Engineer: The target is a CN hydrolase domain-containing protein from an unclassified Streptomyces, possibly just one domain: MSTITGSFITVGVLNRYECEFPPLHQYLAEHGAQIVLGPTAADGHFRLADGTMSRVPYQDATRHIIPAMASVWRLFVAYANRRGWEQVPAGAWQYQGNSGIWGPDGEPRVVATAEDRHQGCLLIADCLPVAIPPFSPEGHHLTDNRLALNPVLRPAR

The starting design is a 67-residue minibinder: MEDKLRIFVLTPNSKEELIEQLKEIAKENPDYSIVAVAYDDDDDDDDDVAVLVVLAPKKGNIKVIEV

A model of the two together, with the target as the first chain:
């Protein structure tokens, strides 16, 4: 038997609204993901056919959800959202353009500016993936969250 | 040489712009390979996509998990 020495980097993908569900980030982290890619098309505003704007915008996942998932699961999370308007029979959606990349400390490495949300962007971040072993003290956040979140799914004997 | 990844977010206005951006990324990062491209496609129009590109050093192995 031979062994191969090399570096392995595991990347996960959550599409659209999947980025907003903590159990999906947990699943990827539990399977060794170090980076989550979240391509999405999340609108923020809706313009009705009569020209009025919706008063209840779709939530901005990057305010709380995305940074928290990066921090809790020790992931780089890269979130890419469309920008501009899409026409539909009932009116038009305006995409949020709120793209960014967050590190495993939950802090942004780069986020779209207000101009980027309208003009488009090229965001770049260098990422050193964090290795979090499931059973080490340095990785206790990942292990403790699994136990706290899944006692019914993985009952101890 | 650094053992780091580079992650790009692109919001091209057209498929032609996307291709040129990918070519530019490859040209400017000769020690890296593009190892993942993820995007959200809708039913009507691919031109206004948000695209994620991951570059890894040419020396290394990449494992991709799709969900």
């Amino acid at each position: 038997m031979s062994t191969i020495t090399g570096s392995f980097i595991t990347v996960g993908v959550l599409n659209r609204y999947e980025c907003e569900f903590p159990p999906l980030h947990q699943y990827l982290a539990e399977h060794g993901a170090q980076i989550v890619l979240g391509p999405t098309a999340a609108d923020g505003h809706f313009r009705l056919a009569d020209g009025t704007m919706s008063r209840v915008p779709y939530q901005d996942a990057t305010r709380h959800i995305i940074p928290a998932m990066a921090s809790v699961w020790r992931l780089f999370v890269a979130y890419a959202n469309r920008r501009g308007w899409e026409q539909v029979p009932a009116g038009a959606w305006q995409y949020q353009g709120n793209s960014g990349i967050w590190g495993p400390d939950g802090e942004p490495r780069v986020v779209a500016t207000a101009e980027d949300r309208h003009q488009g962007c090229l965001l770049i971040a260098d990422c050193l993936p964090v290795a979090i072993p499931p059973f080490s003290p340095e990785g206790h956040h990942l292990t403790d969250n699994r136990l706290a979140l899944n006692p019914v799914l993985r009952p101890a004997r | 040489m650094e053992d780091k990844l580079r992650i790009f977010v692109l919001t091209p206005n057209s498929k032609e712009e996307l291709i040129e951006q990918l070519k530019e990324i490859a040209k400017e990062n000769p020690d890296y390979s593009i190892v993942a491209v993820a995007y959200d496609d809708d039913d009507d129009d691919d031109d206004d996509v948000a695209v994620l590109v991951v570059l890894a050093p040419k020396k290394g192995n990449i494992k991709v998990i799709e969900v």

Where does it sit?

Analyst: Its first strand pairs with target residues 121 to 127, and its last with target residues 7 to 11. Between them, it covers hydrophobic target residues such as Leu37 and Ala80, while an acidic binder loop faces the target's Arg16 and Arg82. Every structure and binding outcome here is a computer prediction, not a measurement.

Engineer: The first round pairs Asp45His with Val54Asn. Is that an upgrade?

Analyst: No, a predicted downgrade. His45 finds target Glu86, but Val54, in the binder's third strand, rests on target Leu37, which Asn54 only grazes. A polar amide probably suits that greasy surface poorly.

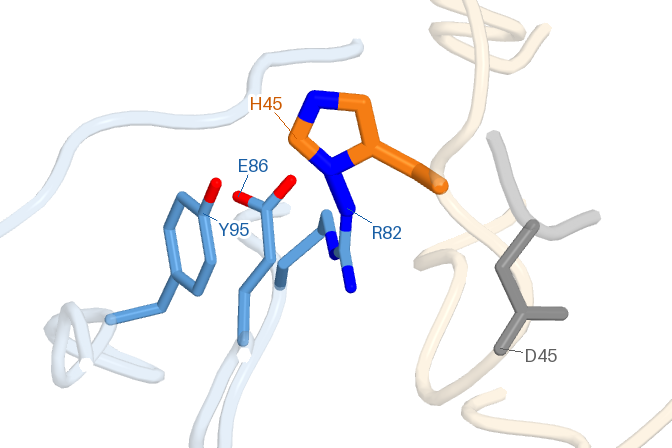
Asp45His near target Arg82, Glu86 and Tyr95, with the old side chain gray, the new one orange and target residues blue. Dashes in these pictures mark polar contacts in a single prediction; a bond that most other predictions lack is treated as absent in the text.

Engineer: Are Leu5Ile and Val49Leu an upgrade over the starting design for binding?

Analyst: Yes, a predicted upgrade, and this becomes the current lead. In the first strand, Ile5 keeps leucine's contact with target Ile9 and backbone bond to Cys127, and adds Ile35 and Pro129. Position 49 stays marginal, so the strand-friendly, branched isoleucine is the likelier contributor.

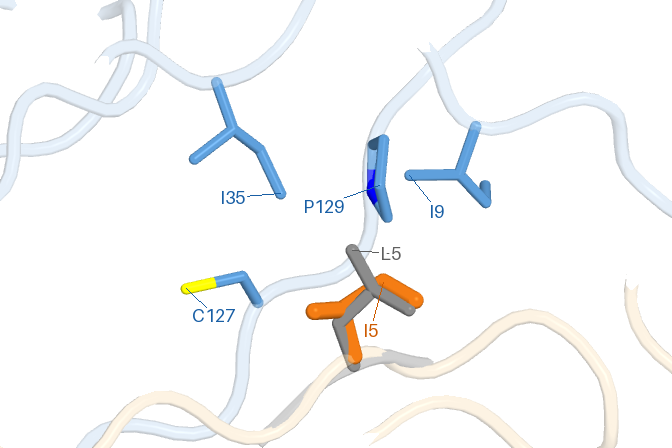
Leu5Ile among target Ile9, Ile35, Cys127 and Pro129.

Engineer: With Thr11Arg, Asp45Asn and Leu49Ala, does it bind less or more avidly than the current lead?

Analyst: Far less avidly, the model says. Thr11, just past the first strand, hydrogen-bonds to target Cys121 and Arg83. Arginine loses those bonds and brings positive charge near Arg83, a plausible cause, since the other two positions hardly engage the target.

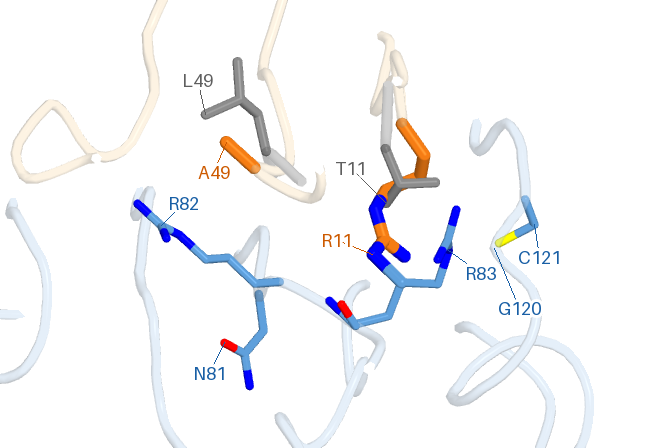
Thr11Arg and Leu49Ala near target Arg82, Arg83 and Cys121.

Engineer: Does the Asp3Ala, Ile5Gln variant lose affinity?

Analyst: Yes, predicted affinity falls. Ala3 cannot make aspartate's hydrogen bond to target Ser7. Gln5 retains the backbone pairing but loses target Ile35, and puts a polar group in a hydrophobic patch. Either could matter.

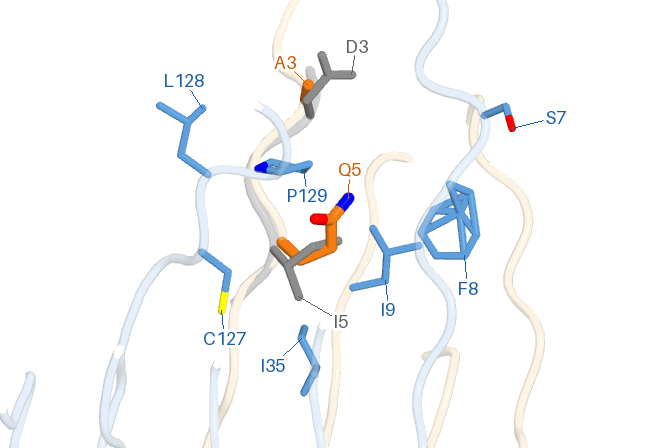
Ile5Gln and Asp3Ala near target Ser7, Ile9, Ile35 and Pro129.

Engineer: Suppose Arg6Ala, Ala36Ser and Val67Ile were present. Would it be a poorer binder?

Analyst: Yes, a poorer one is expected. Ala6 gives up the first strand's salt bridge to target Asp126, which may be the cost. Ser36 remains marginal, while terminal Ile67 keeps target Leu28 but trades Leu14, Leu24 and Tyr27 for Thr10, Val11 and His31.

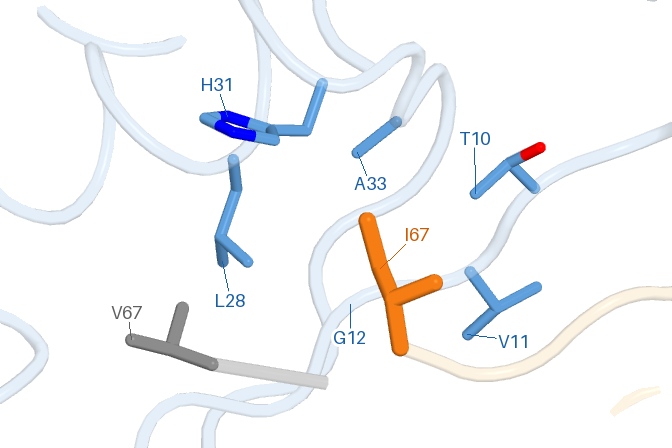
Val67Ile near target Thr10, Leu28 and His31, with the old binder overlaid on the new pose.

Engineer: Is Phe8Val with Asp48Leu an upgrade?

Analyst: No, more of a predicted sidegrade, so neither is kept. Val8 still covers target Ile124 and adds Leu122. In the loop, Leu48 exchanges a salt bridge with target Arg83 for packing against Arg82, Glu86 and Tyr95. The gains and losses may cancel.

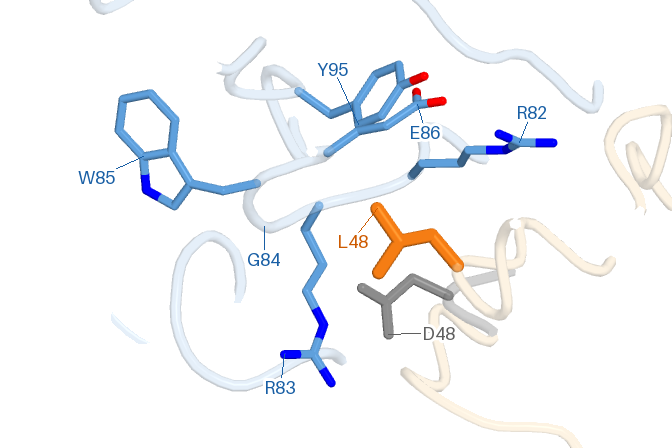
Asp48Leu beside target Arg82, Arg83, Glu86 and Tyr95.

Engineer: Are Leu10Glu, Lys63Asp and Val67Gly an upgrade over the current lead?

Analyst: No, a computed downgrade. Glu10 does reach target Leu122, but Asp63 loses the last strand's backbone bonds to target Ile9 and Val11, and Gly67 has no side chain to cover Leu28 and its neighbours. That end appears to loosen.

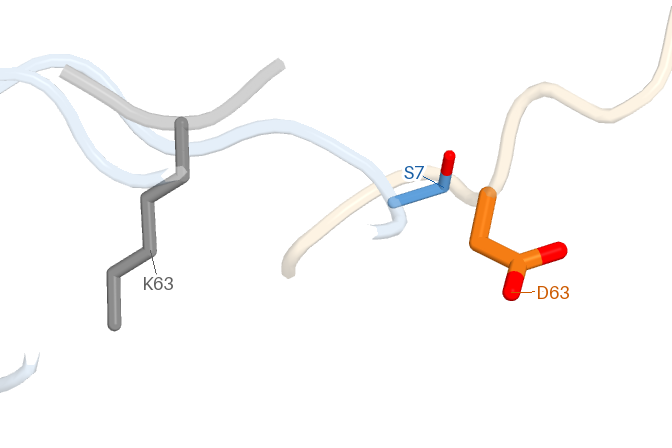
Lys63Asp near target Ser7, with the old binder overlaid on the new pose.

Engineer: Do Ala50Val and Ile62Val make it bind less or more avidly?

Analyst: Less avidly, by prediction. Val50 meets the same target residues as alanine, Ala80 through Arg82, but binder Asp48 loses its backbone bond to Arg82, suggesting crowding. The shorter Val62 also loses target Val11.

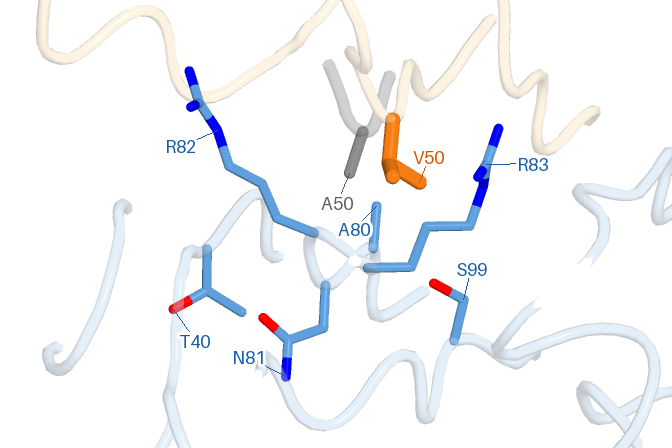
Ala50Val against target Ala80, Asn81 and Arg82.

Engineer: Does the Ala36Phe, Leu52Phe, Lys63Phe variant lose affinity?

Analyst: Yes, the predicted loss is large. Phe36 gains target Val11 and Val13, Phe52 adds Tyr79 to leucine's contacts, and Phe63 shifts its backbone pairing toward Ser7. Meanwhile binder Thr11 loses a backbone bond to target Cys121. The rings may be too bulky to let the strands settle.

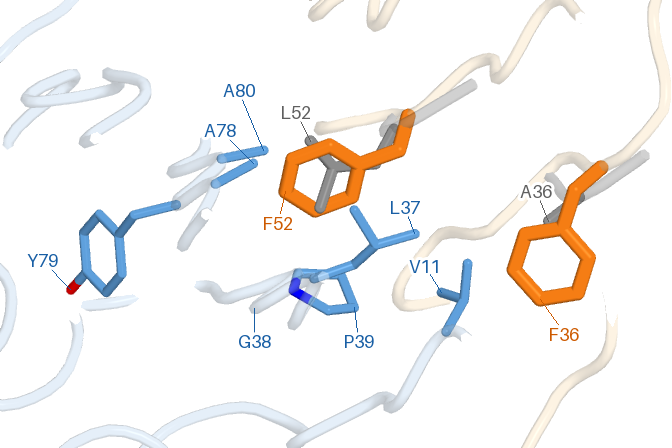
Leu52Phe and Ala36Phe around target Val11, Leu37, Pro39 and Tyr79.

Engineer: Suppose Asp3Phe, Ala36Val and Ile65Tyr were present. Would it be a poorer binder?

Analyst: No, the model expects a better one, and all three enter the current lead. Near the binder's N-terminus, Phe3 replaces a hydrogen bond to target Ser7 with packing on Ser7, Ile9 and Pro129. Val36, in the second strand, settles onto target Leu37, which alanine only brushes. Tyr65 leaves target Leu28 and His31 for Phe8, shifting the last strand's pairing. Added hydrophobic coverage plausibly helps, though the credit cannot be divided yet.

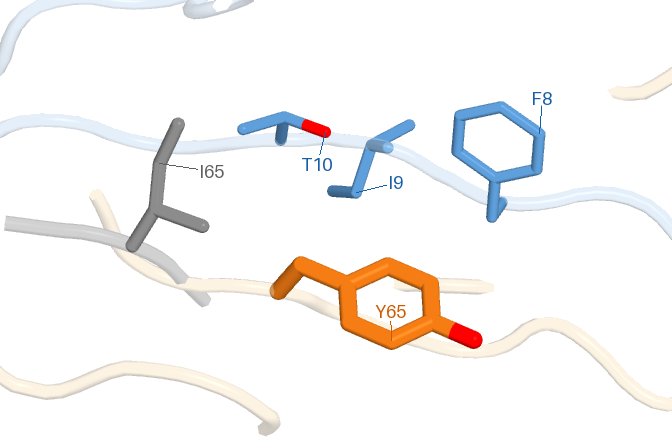
Ile65Tyr beside target Phe8, Ile9 and Thr10, with the old binder overlaid on the new pose.

Engineer: Is reverting with Phe3Asp, Ile5Leu and Tyr65Ile an upgrade?

Analyst: No, a modelled downgrade. Asp3 abandons the target's Ser7, Ile9 and Pro129, Leu5 also loses Pro129, and Ile65 loses Thr10. Uncovering that hydrophobic patch is a reasonable explanation.

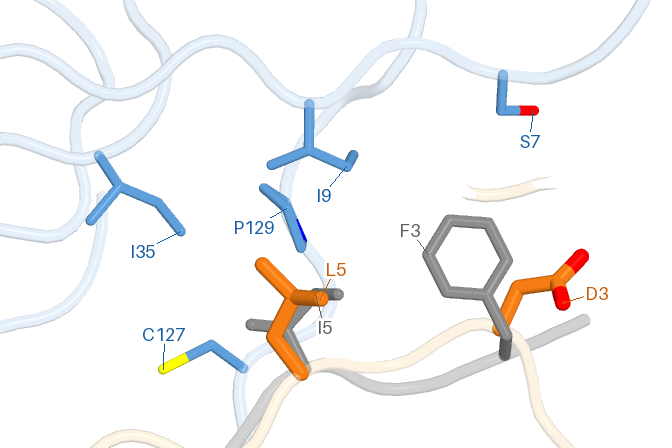
Ile5Leu and Phe3Asp near target Ser7, Ile9 and Pro129.

Engineer: Are Asp42Trp, Leu49Glu and Val67Ser an upgrade over the current lead?

Analyst: No, they are predicted to be a downgrade. Glu49 gains a salt bridge to target Arg82, but Trp42 forfeits one to Arg16 and finds no replacement. Small, polar Ser67 leaves target Leu28, His31 and Ala33. Those losses seem to outweigh the gain.

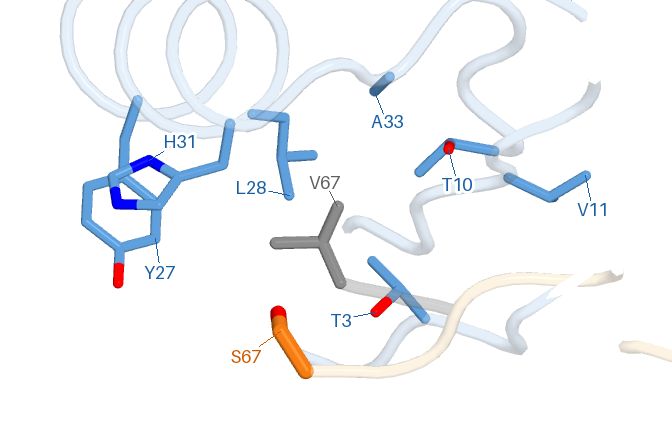
Val67Ser near target Leu28, His31 and Ala33.

Engineer: With Asn13Asp and Asn61Lys, does it bind less or more avidly?

Analyst: About equally, by prediction, so the current lead stands. Asp13 turns a loop hydrogen bond with target Arg83 into a salt bridge, perhaps worth little more in water. Position 61 only skims target Ser7 either way.

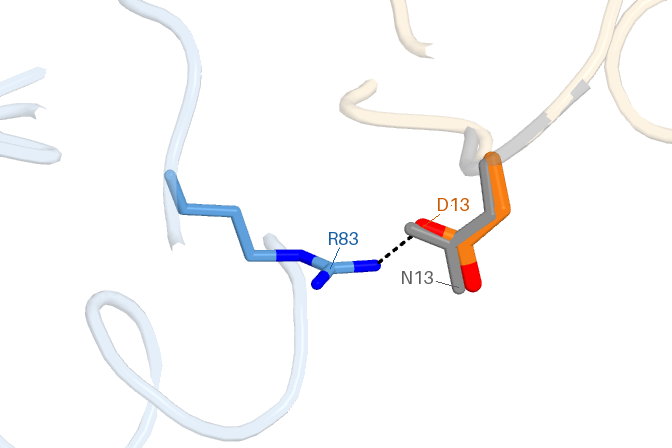
Asn13Asp beside target Arg83.

Engineer: Does the Asp40Asn, Ile62Asp variant lose affinity?

Analyst: Yes, computed affinity drops. Asp40 forms salt bridges with both target Arg16 and Arg82, whereas neutral Asn40 only hydrogen-bonds to Arg16. Asp62 loses isoleucine's packing on target Ser7 and Phe8. Both swaps probably mismatch their surroundings.

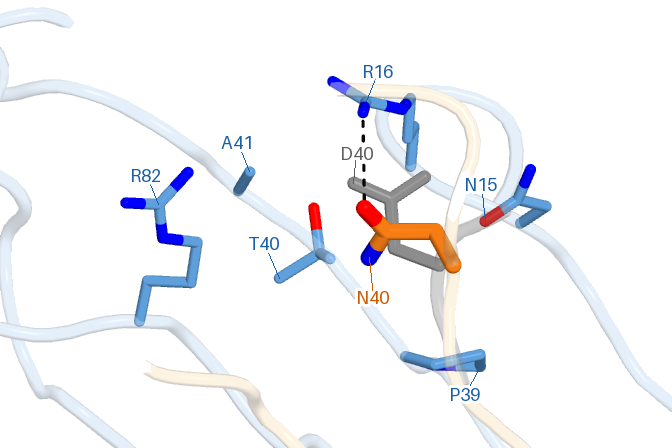
Asp40Asn near target Arg16 and Arg82.

Engineer: Suppose Gly60Gln and Ile62Val were present. Would it be a poorer binder?

Analyst: No, it is predicted to be about as good, and neither is kept. Val62 loosens its hold on target Ser7 and Phe8, but Gln60, just before the last strand, reaches target Ile9 and may compensate.

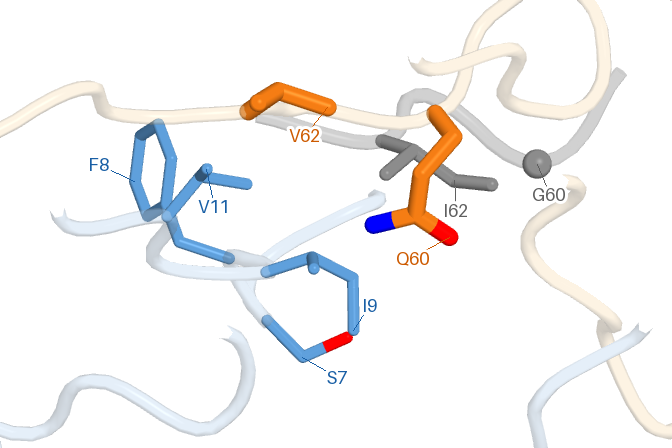
Ile62Val and Gly60Gln near target Ser7, Phe8 and Ile9, with the old binder overlaid on the new pose.

Engineer: Is Leu52Lys with Val54Ser an upgrade?

Analyst: No, a severe predicted downgrade. In the third strand, Leu52 covers target Leu37, Gly38, Pro39, Ala78 and Ala80, and Val54 shares Leu37. Neither replacement holds any steady contact, and the binder shifts position. Burying charged or polar groups here is probably costly.

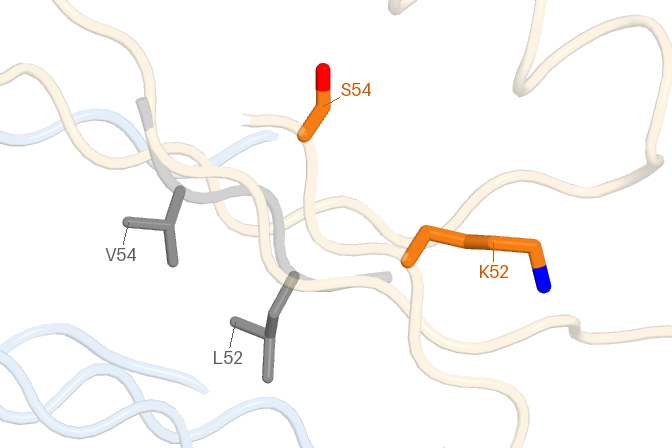
Leu52Lys and Val54Ser, with the old binder overlaid on the new pose and no target residue close enough to draw.

Engineer: Are Asp46Ser, Ala50Tyr and Val64Met an upgrade over the current lead?

Analyst: No, a large downgrade in the model. Ser46 drops a salt bridge to target Arg82, and Met64 loses target Ile9. Tyr50 reaches target Arg83, but binder Val9 loses Ala80 and Thr11 its bond to Arg83. As with valine, extra bulk at 50 may displace neighbours.

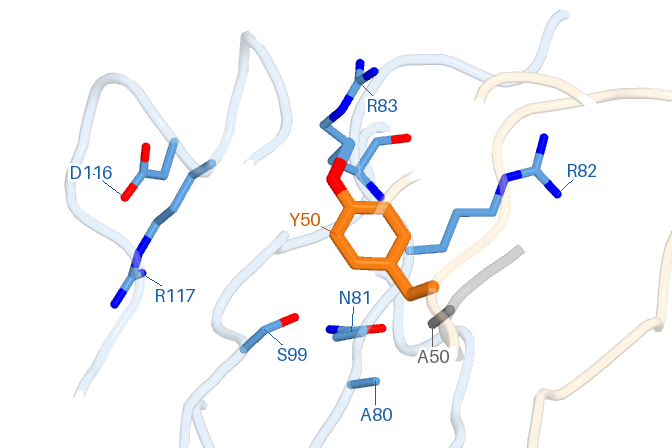
Ala50Tyr near target Ala80, Arg82 and Arg83.

Engineer: Do Lys4Leu and Tyr65Ile make it bind less or more avidly?

Analyst: Predicted binding is about equal, so the current lead stays. Leu4 loses the salt bridge to target Asp126 but still packs there, and Ile65 leaves target Phe8 for Leu28 and His31. Unless the swaps offset each other, neither lysine nor tyrosine is essential.

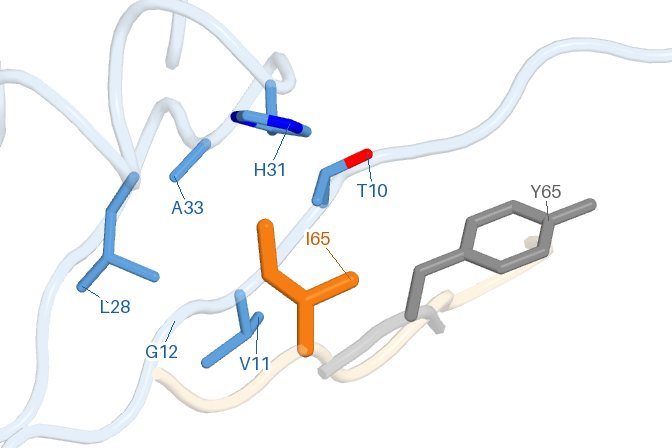
Tyr65Ile near target Thr10, Leu28 and His31, with the old binder overlaid on the new pose.

Engineer: Does the Arg6Trp, Asp48Gln, Gly60His variant lose affinity?

Analyst: Yes, a great deal, by prediction. Trp6 trades the salt bridge with target Asp126 for packing on Leu122 and Ile124. Gln48 moves its hydrogen bonding from target Arg82 to Arg83, His60 reaches target Ile9, and the binder shifts. Losing Arg6 is a suspect, as in the alanine round, but it is never swapped alone.

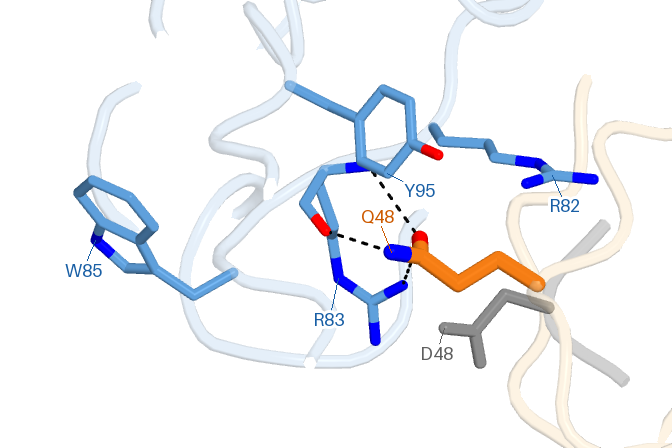
Asp48Gln near target Arg82, Arg83, Trp85 and Tyr95.

Engineer: Which design comes out best overall?

Analyst: The one carrying Asp3Phe, Leu5Ile, Ala36Val, Val49Leu and Ile65Tyr. It is predicted to bind better than the start, with a confidently modelled interface: MEFKIRIFVLTPNSKEELIEQLKEIAKENPDYSIVVVAYDDDDDDDDDLAVLVVLAPKKGNIKVYEV

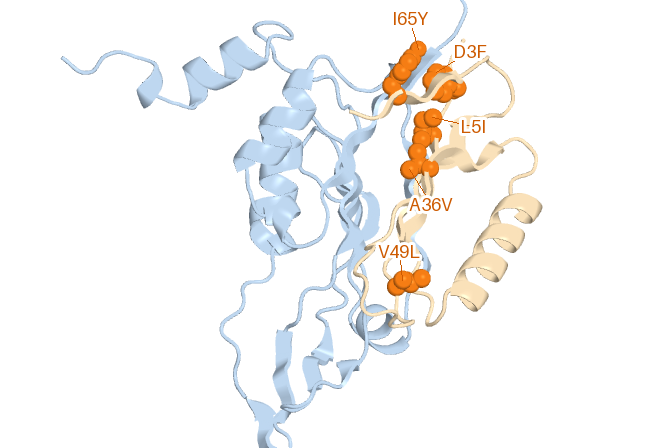
The final complex, with the target pale blue, the binder pale orange and side chains that differ from the start as orange spheres.

Engineer: What does this target want from a binder?

Analyst: The predictions favor two paired strands flanking a snug hydrophobic center, though grouped swaps make individual assignments tentative. That means binder Phe3 and Ile5 over target Ile9 and Pro129, with Ile7 and Val9 continuing the strand. Val36, Leu52 and Val54 cover target Leu37, position 50 stays small, and 62 and 67 stay hydrophobic.

Among the binder's polar residues, they favor Arg6 facing target Asp126, Thr11 bonding to Cys121 and Arg83, and aspartates at 40, 42 and 46 facing Arg16 and Arg82. They disfavor polar side chains or oversized rings in the center, positive charge beside target Arg83, and swaps that break the backbone pairing.